# Editing a nanobody against a C-type lysozyme inhibitor domain

The target was a C-type lysozyme inhibitor domain-containing protein from a Gammaproteobacteria bacterium.

Target sequence: MSQIKKFFSLLLFYFTVIHTNSANELFVCTSMNQDNNTTDNWLLNNDNNTIEKSNTYSDDTLGGFKITKSDNKSLIWEKVTSKNRNTYVLDKNTMRQSITLLSISEDGKMTLDKRFFATCQSIKSSSVK

Starting nanobody, numbered sequentially along the chain: QVQLVESGGGLVQAGGSLRLSCAASGITLSTYFVGWYRQAPGKERELVAGIIVDFDYTYYADSVKGRFTISRDNAKNTVYLQMNSLKPEDTAVYYCAAFRLFSDDYKYWGQGTQVTVSS

In silico complex, binder last:
């Protein structure tokens, strides 16, 4: 009984340390200018430099994002298709996000469709640190 | 009170070059998204190139990639569009725009500068 509790305690600590060292980061971004409180979850994996949207039920909205800039000031990623270019800009100091939707015509013209704005929170694995 | 003033337009032969300038007063461009847009007669206004000055991030429409370069001079509060290898289809009125990066409250447009590329 007590040995099993010690084992689970060590396992939880081990998982916490492993997750912290993997440096996965969840950004929970809530719209600033909508009547509804639309929330998007973005999972950043620093091990392979990928980002994905993690709170949608539609498979066609989960993938295809590419990080285009990551430094101490900003994280910028986008999804580009033949018809759309969506760019996400996160200011790491203020945790504000802008989202720019561009439409791409058949002849390659880009036109601004809409902009959205959000405030994000960074959520990391619970830390024993 | 806020002004964006474009300059550097004109008539140029195909294959030539022009440099557009967008000088701002009343705002500091470094905290804005600054875009160059163009509009040909009877067409919709299209984004050509953009810069997020504070993050040193640029992007281009595919139709101008490799030919156009957006840049800035923060001391002059000015953004530039260097246009090389110009084609007749680049003929348009070119507009500078400055949008607040994280809100829709402030959007500023210049009055435009004509670029005409003859074959």

All structures and outcomes here were computed rather than measured, with each effect judged by comparing how predicted interfaces scored.

## 1. F102M

F102M, in the nanobody's CDR3, was expected to give a much weaker binder than the starting design. Phe102 had rested against the target's Val89, Asp91, Arg96, Gln97 and Ser98, and with methionine no reliable complex emerged. A flexible chain may have been a poor substitute for a flat ring in this arrangement.

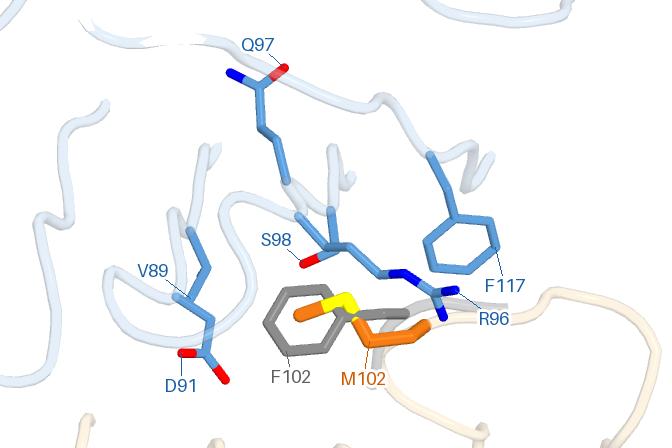
F102M near the target's Val89, Asp91 and Arg96, with the old side chain in gray, the new one in orange and target residues in blue. The close-ups each come from a single predicted structure, whose polar contacts are dashed; some don't hold up in repeat predictions, and the text doesn't count them.

## 2. F55S

The CDR2 edit F55S was far inferior by the score. Phe55 had lain against the target's Lys73, Ser74, Val89 and Asp91 and made a backbone hydrogen bond with Lys69. The serine variant could not be placed with confidence, probably because so small a side chain left that patch uncovered.

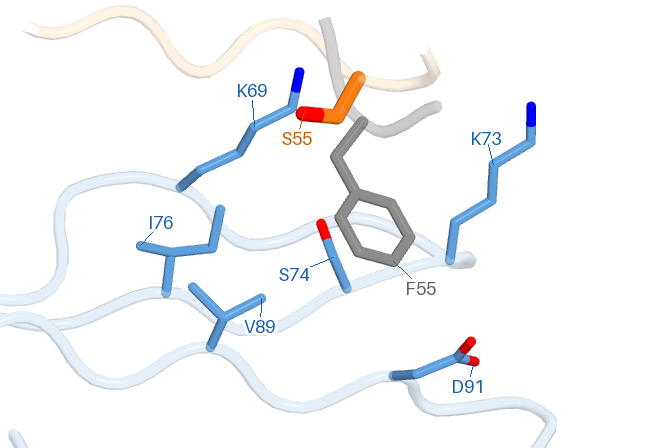
F55S laid onto the earlier pose, with the target's Lys69, Lys73, Ser74, Val89 and Asp91.

## 3. Y57F

With Y57F, also in CDR2, predicted binding fell sharply. Tyr57 had hydrogen-bonded to the target's Thr68 while touching Thr68, Lys69 and Ile76. Phenylalanine lacks only the hydroxyl, yet the pose became uncertain, suggesting that this polar group mattered. The starting design remained the running best.

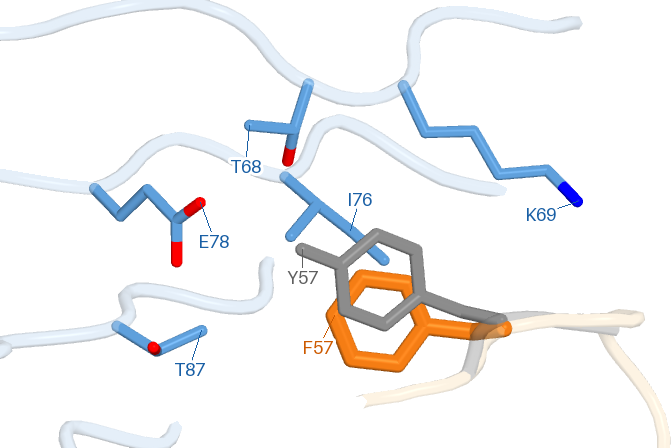
Y57F laid onto the earlier pose, with the target's Thr68, Lys69, Ile76 and Glu78.

## 4. D54E

D54E, in CDR2, was expected to make a stronger binder and became the running best. The edit kept the negative charge and added one carbon of reach. Both residues only grazed the target's Lys73, and the nanobody's Tyr59 lost its contact with target Met110, so the contacts did not explain the gain.

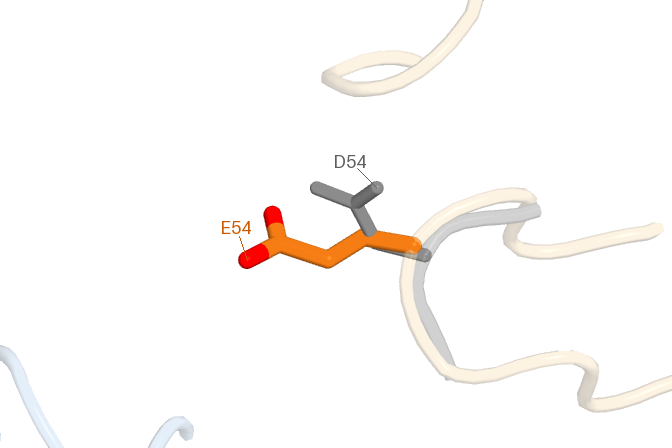
D54E, with no target residue close enough to be drawn.

## 5. D104R

By the score, the CDR3 edit D104R was far inferior to the running best. Asp104 had formed a salt bridge with the target's Arg115 and leaned on Phe117. Arginine left no dependable pose, plausibly because reversing the charge turned an attraction into a repulsion.

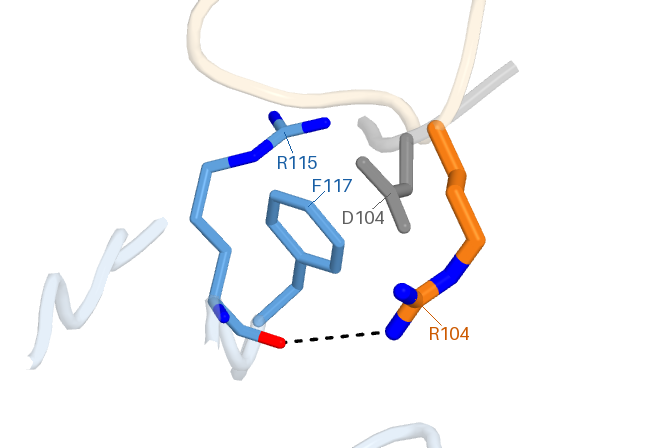
D104R beside the target's Arg115 and Phe117.

## 6. F55Y and F102G

Together, F55Y in CDR2 and F102G in CDR3 were superior by the score, and both entered the running best. Tyr55 kept the old ring's contacts and added a hydrogen bond to the target's Asp91, a natural partner for a hydroxyl. Gly102 gave up the phenylalanine's contacts around target Arg96 and instead bonded backbone to backbone with target Arg115.

The nanobody also shifted. Its Thr31 gained a backbone hydrogen bond with target Arg115, and its Phe33 settled against target Thr100 and Leu112. Meanwhile, its Leu47 lost a contact with target Leu102 and a backbone bond with Met110, and its Ile52 eased away from target Val89. Neither edit was tested alone, so neither could take the credit, but the ring at 102 was evidently dispensable in this new arrangement.

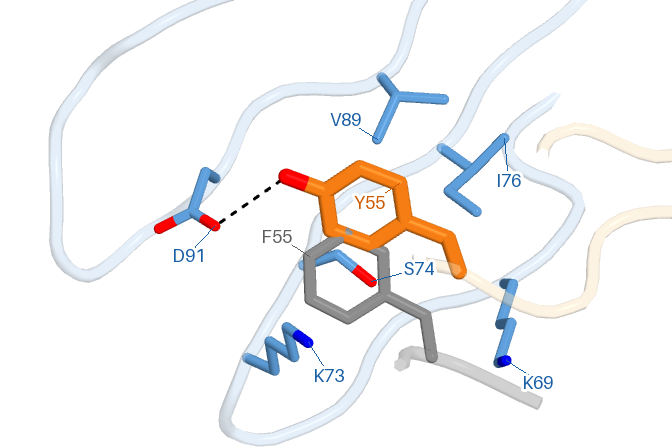
F55Y among the target's Lys69, Lys73, Ser74, Val89 and Asp91.

## 7. Y57S

The Y57S variant was expected to be a far weaker binder. In the running best, Tyr57 hydrogen-bonded to the target's Thr68 and Glu78 and also pressed against Ile76 and Thr87. Serine offered a hydroxyl but produced no trustworthy complex. It probably lacked both the reach for those bonds and the surface for packing.

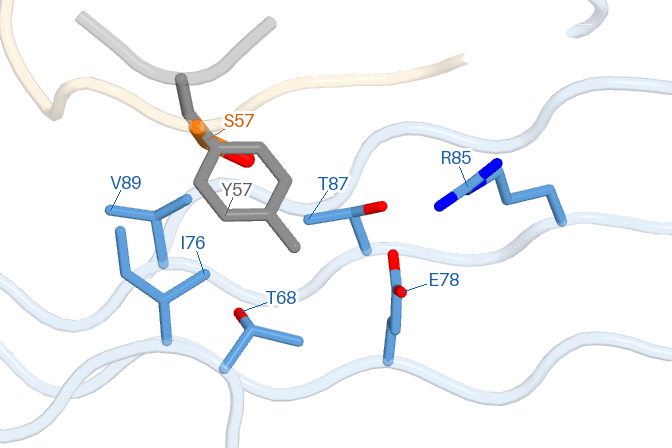
Y57S with the target's Thr68, Ile76, Glu78 and Thr87.

## 8. I52G

I52G, in CDR2, scored far below the running best. Ile52 had only brushed the target's Thr87, Val89, Thr100 and Arg115, yet with glycine the pose was unresolved. Such light contacts hardly accounted for the loss. Isoleucine may instead have supported the loop carrying the nanobody's Tyr55 and Tyr57.

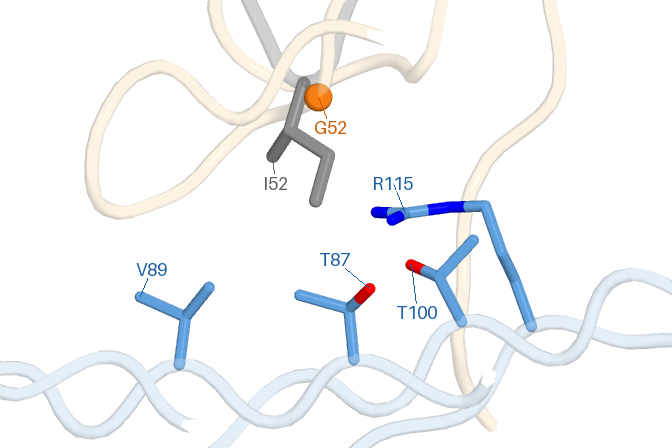
I52G laid onto the earlier pose, with the target's Thr87, Val89, Thr100 and Arg115.

## 9. Y32I and E54K

Pairing Y32I in CDR1 with E54K in CDR2 gave a much weaker predicted binder. Tyr32 had made only glancing contact with the target's Arg115, while Glu54 by then formed a salt bridge with target Lys73, despite lying near the like-charged Asp91. The variant had no convincing placement. Putting lysine opposite lysine was a plausible cause, though the loss of Tyr32 could also have contributed.

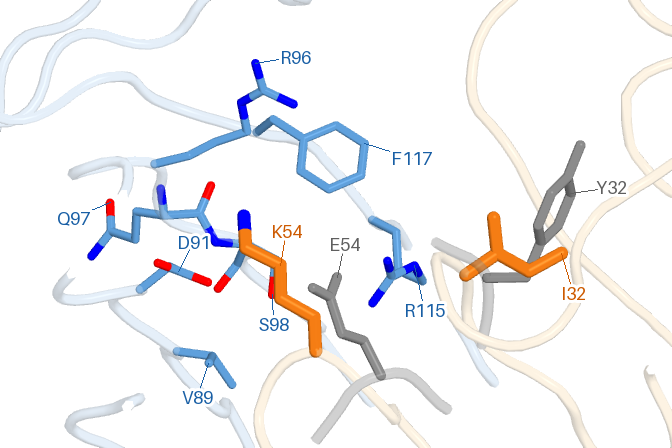
Y32I and E54K laid onto the earlier pose, with target residues including Asp91, Arg96 and Arg115.

## 10. Y57R

Y57R proved far inferior by the score. Arginine might in principle have paired with the target's Glu78, but no credible pose replaced the tyrosine's contacts with Thr68, Ile76, Glu78 and Thr87. Alongside the phenylalanine and serine results, this suggested that the site needed a ring and a hydroxyl together.

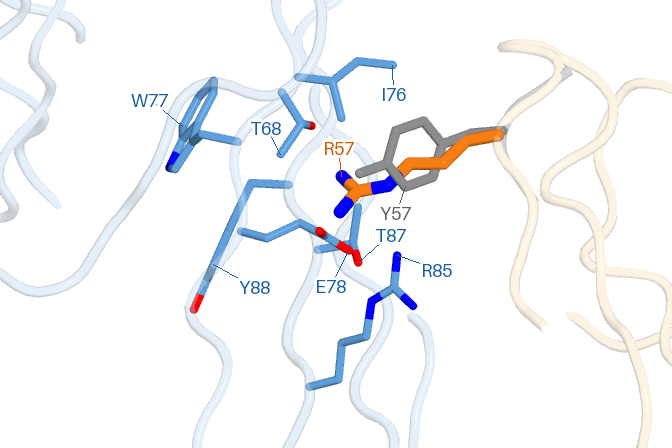
Y57R laid onto the earlier pose, with the target's Thr68, Ile76, Glu78 and Thr87.

## 11. F99L

A stronger binder was expected from F99L, in CDR3, which joined the running best. Like phenylalanine, leucine rested on the target's Leu112 and made a backbone hydrogen bond with Arg115. The unchanged contacts left the gain unexplained, although a smaller hydrophobic side chain may have fitted more comfortably.

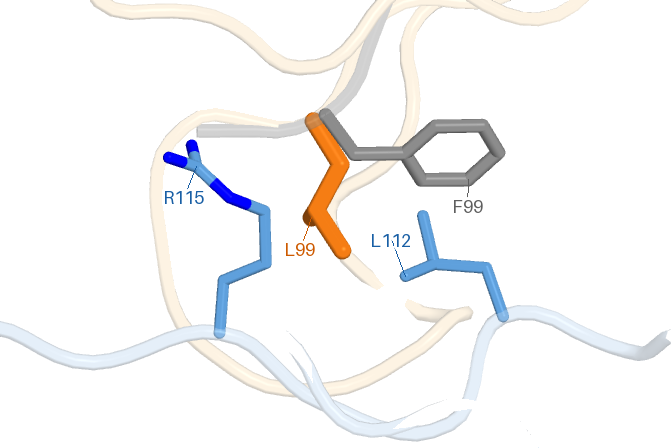
F99L beside the target's Leu112 and Arg115.

## 12. G102R and D104V

The CDR3 pair G102R and D104V was expected to bind much more weakly. Arg102 kept the main-chain bond with the target's Arg115. Asp104 had by then only skimmed target Thr111, Leu112 and Asp113, and valine made no lasting contact. The pose moved, and the nanobody's framework Glu46 lost touch with target Lys109. Both edits made the loop more positive near Arg115, which may have hurt, but their effects could not be separated.

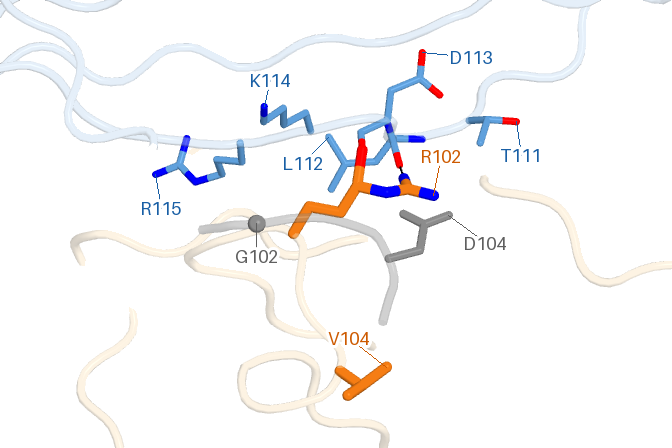
G102R and D104V with the target's stretch from Thr111 to Arg115.

## 13. E54L

E54L left the design far inferior by the score. Glu54 had made a backbone hydrogen bond with the target's Lys73, which leucine scarcely reached, and the nanobody's Leu101 also lost contact with target Phe117. Removing the charge clash with target Asp91 did not compensate. An acidic side chain seemed to suit the neighborhood of Lys73 better than a greasy one.

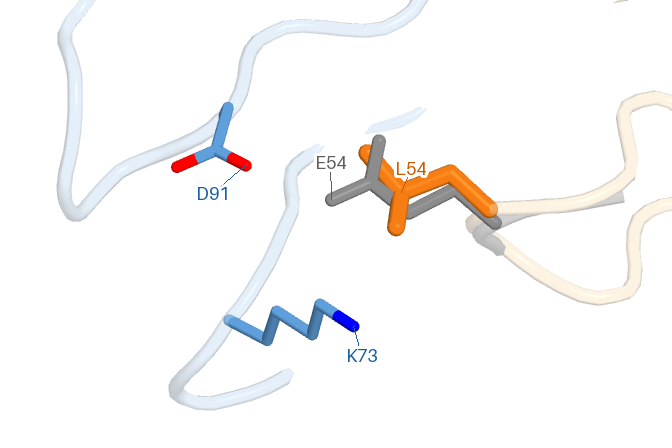
E54L near the target's Lys73 and Asp91.

## 14. L99Y

The L99Y variant was expected to be a weaker binder than the running best. Tyrosine still touched the target's Leu112, but the backbone hydrogen bond with Arg115 disappeared. Phenylalanine and leucine had both kept that bond, so tyrosine's extra length or polarity may have nudged the loop out of position.

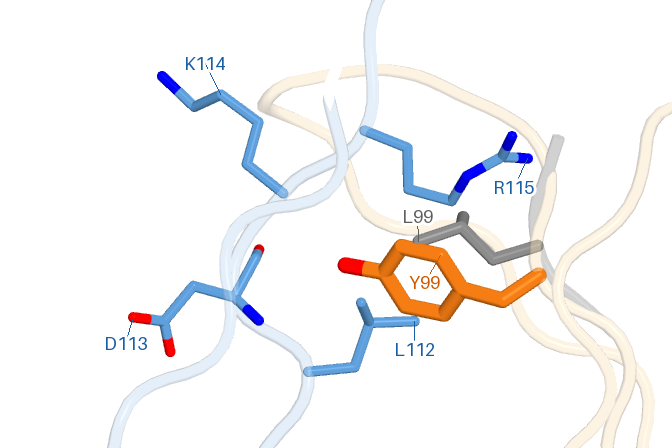
L99Y next to the target's Leu112 and Arg115.

## 15. R100K

R100K, in CDR3, scored about level with the running best and was not kept. Lysine preserved the backbone hydrogen bond with the target's Arg115 and the contact with Phe117. The close approach to the like-charged target Arg96 vanished, but so did the bond between the nanobody's Thr31 and target Arg115, and the two changes may have offset each other.

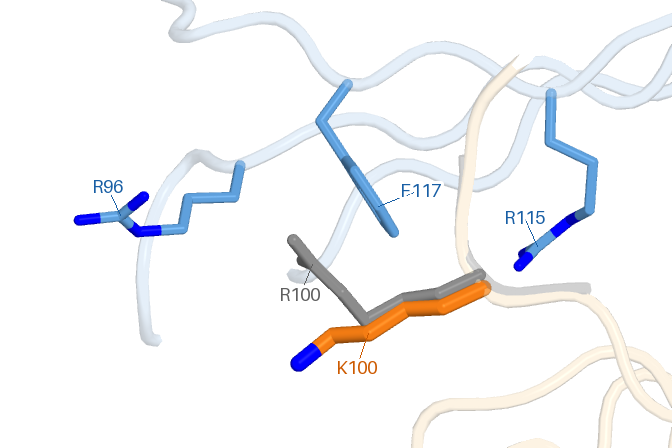
R100K with the target's Arg96, Arg115 and Phe117.

## 16. F33V

The CDR1 edit F33V made little difference to predicted binding, and the running best stood. Valine still touched the target's Leu112 and Arg115 but no longer Thr100, and the nanobody's Leu99 lost its backbone bond with target Arg115. In possible compensation, the nanobody's Tyr37 hydrogen-bonded to target Thr111 and the backbone of Leu112, while its Leu47 met target Thr111.

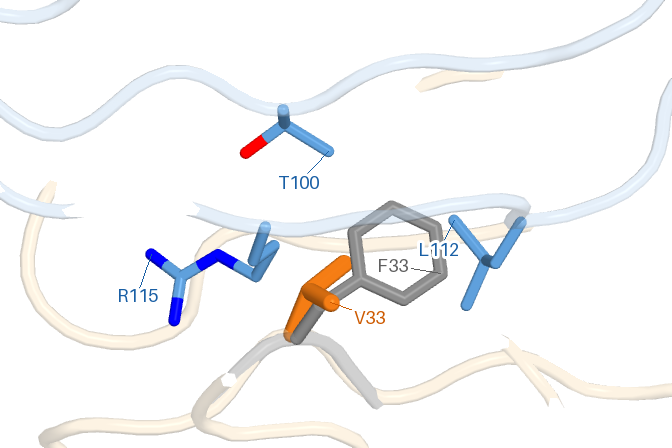
F33V with the target's Thr100, Leu112 and Arg115.

## The final design and what the target favors

The best design overall came from variant 11 and carried D54E, F55Y, F99L and F102G. It was expected to be a much stronger binder than the start, and its interface was predicted with confidence.

Final sequence: QVQLVESGGGLVQAGGSLRLSCAASGITLSTYFVGWYRQAPGKERELVAGIIVEYDYTYYADSVKGRFTISRDNAKNTVYLQMNSLKPEDTAVYYCAALRLGSDDYKYWGQGTQVTVSS

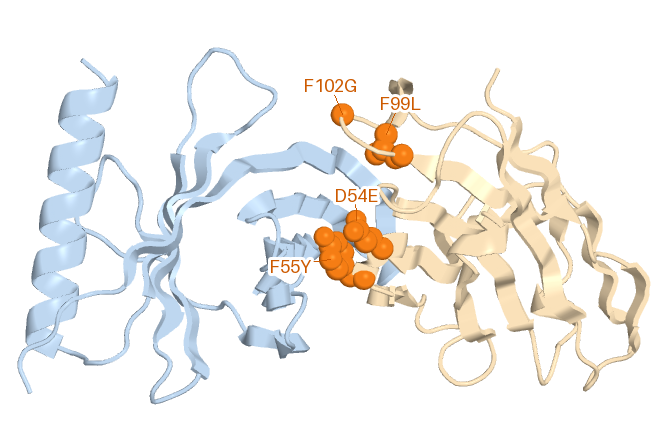
The whole final complex, with the target in pale blue, the nanobody in pale orange and the side chains that differ from the start as orange spheres.

The predictions favored two main contact regions. In CDR2, position 57 called for tyrosine, which packed on the target's Ile76 and hydrogen-bonded to Thr68 and Glu78. Position 55 favored an aromatic ring over target Val89 and Asp91, and position 54 a glutamate near target Lys73.

The second region centered on the target's Arg115, which made backbone hydrogen bonds with nanobody residues 31, 99, 100 and 102. Leucine suited position 99, against target Leu112, and glycine served at 102 when paired with Tyr55. Position 100 accepted arginine or lysine, and position 33 phenylalanine or valine.

The predictions argued against replacing Tyr57, stripping the bulk from positions 52 or 55, removing the acid at 54, putting tyrosine at 99 or methionine at 102, and making CDR3 more positive near the target's Arg115.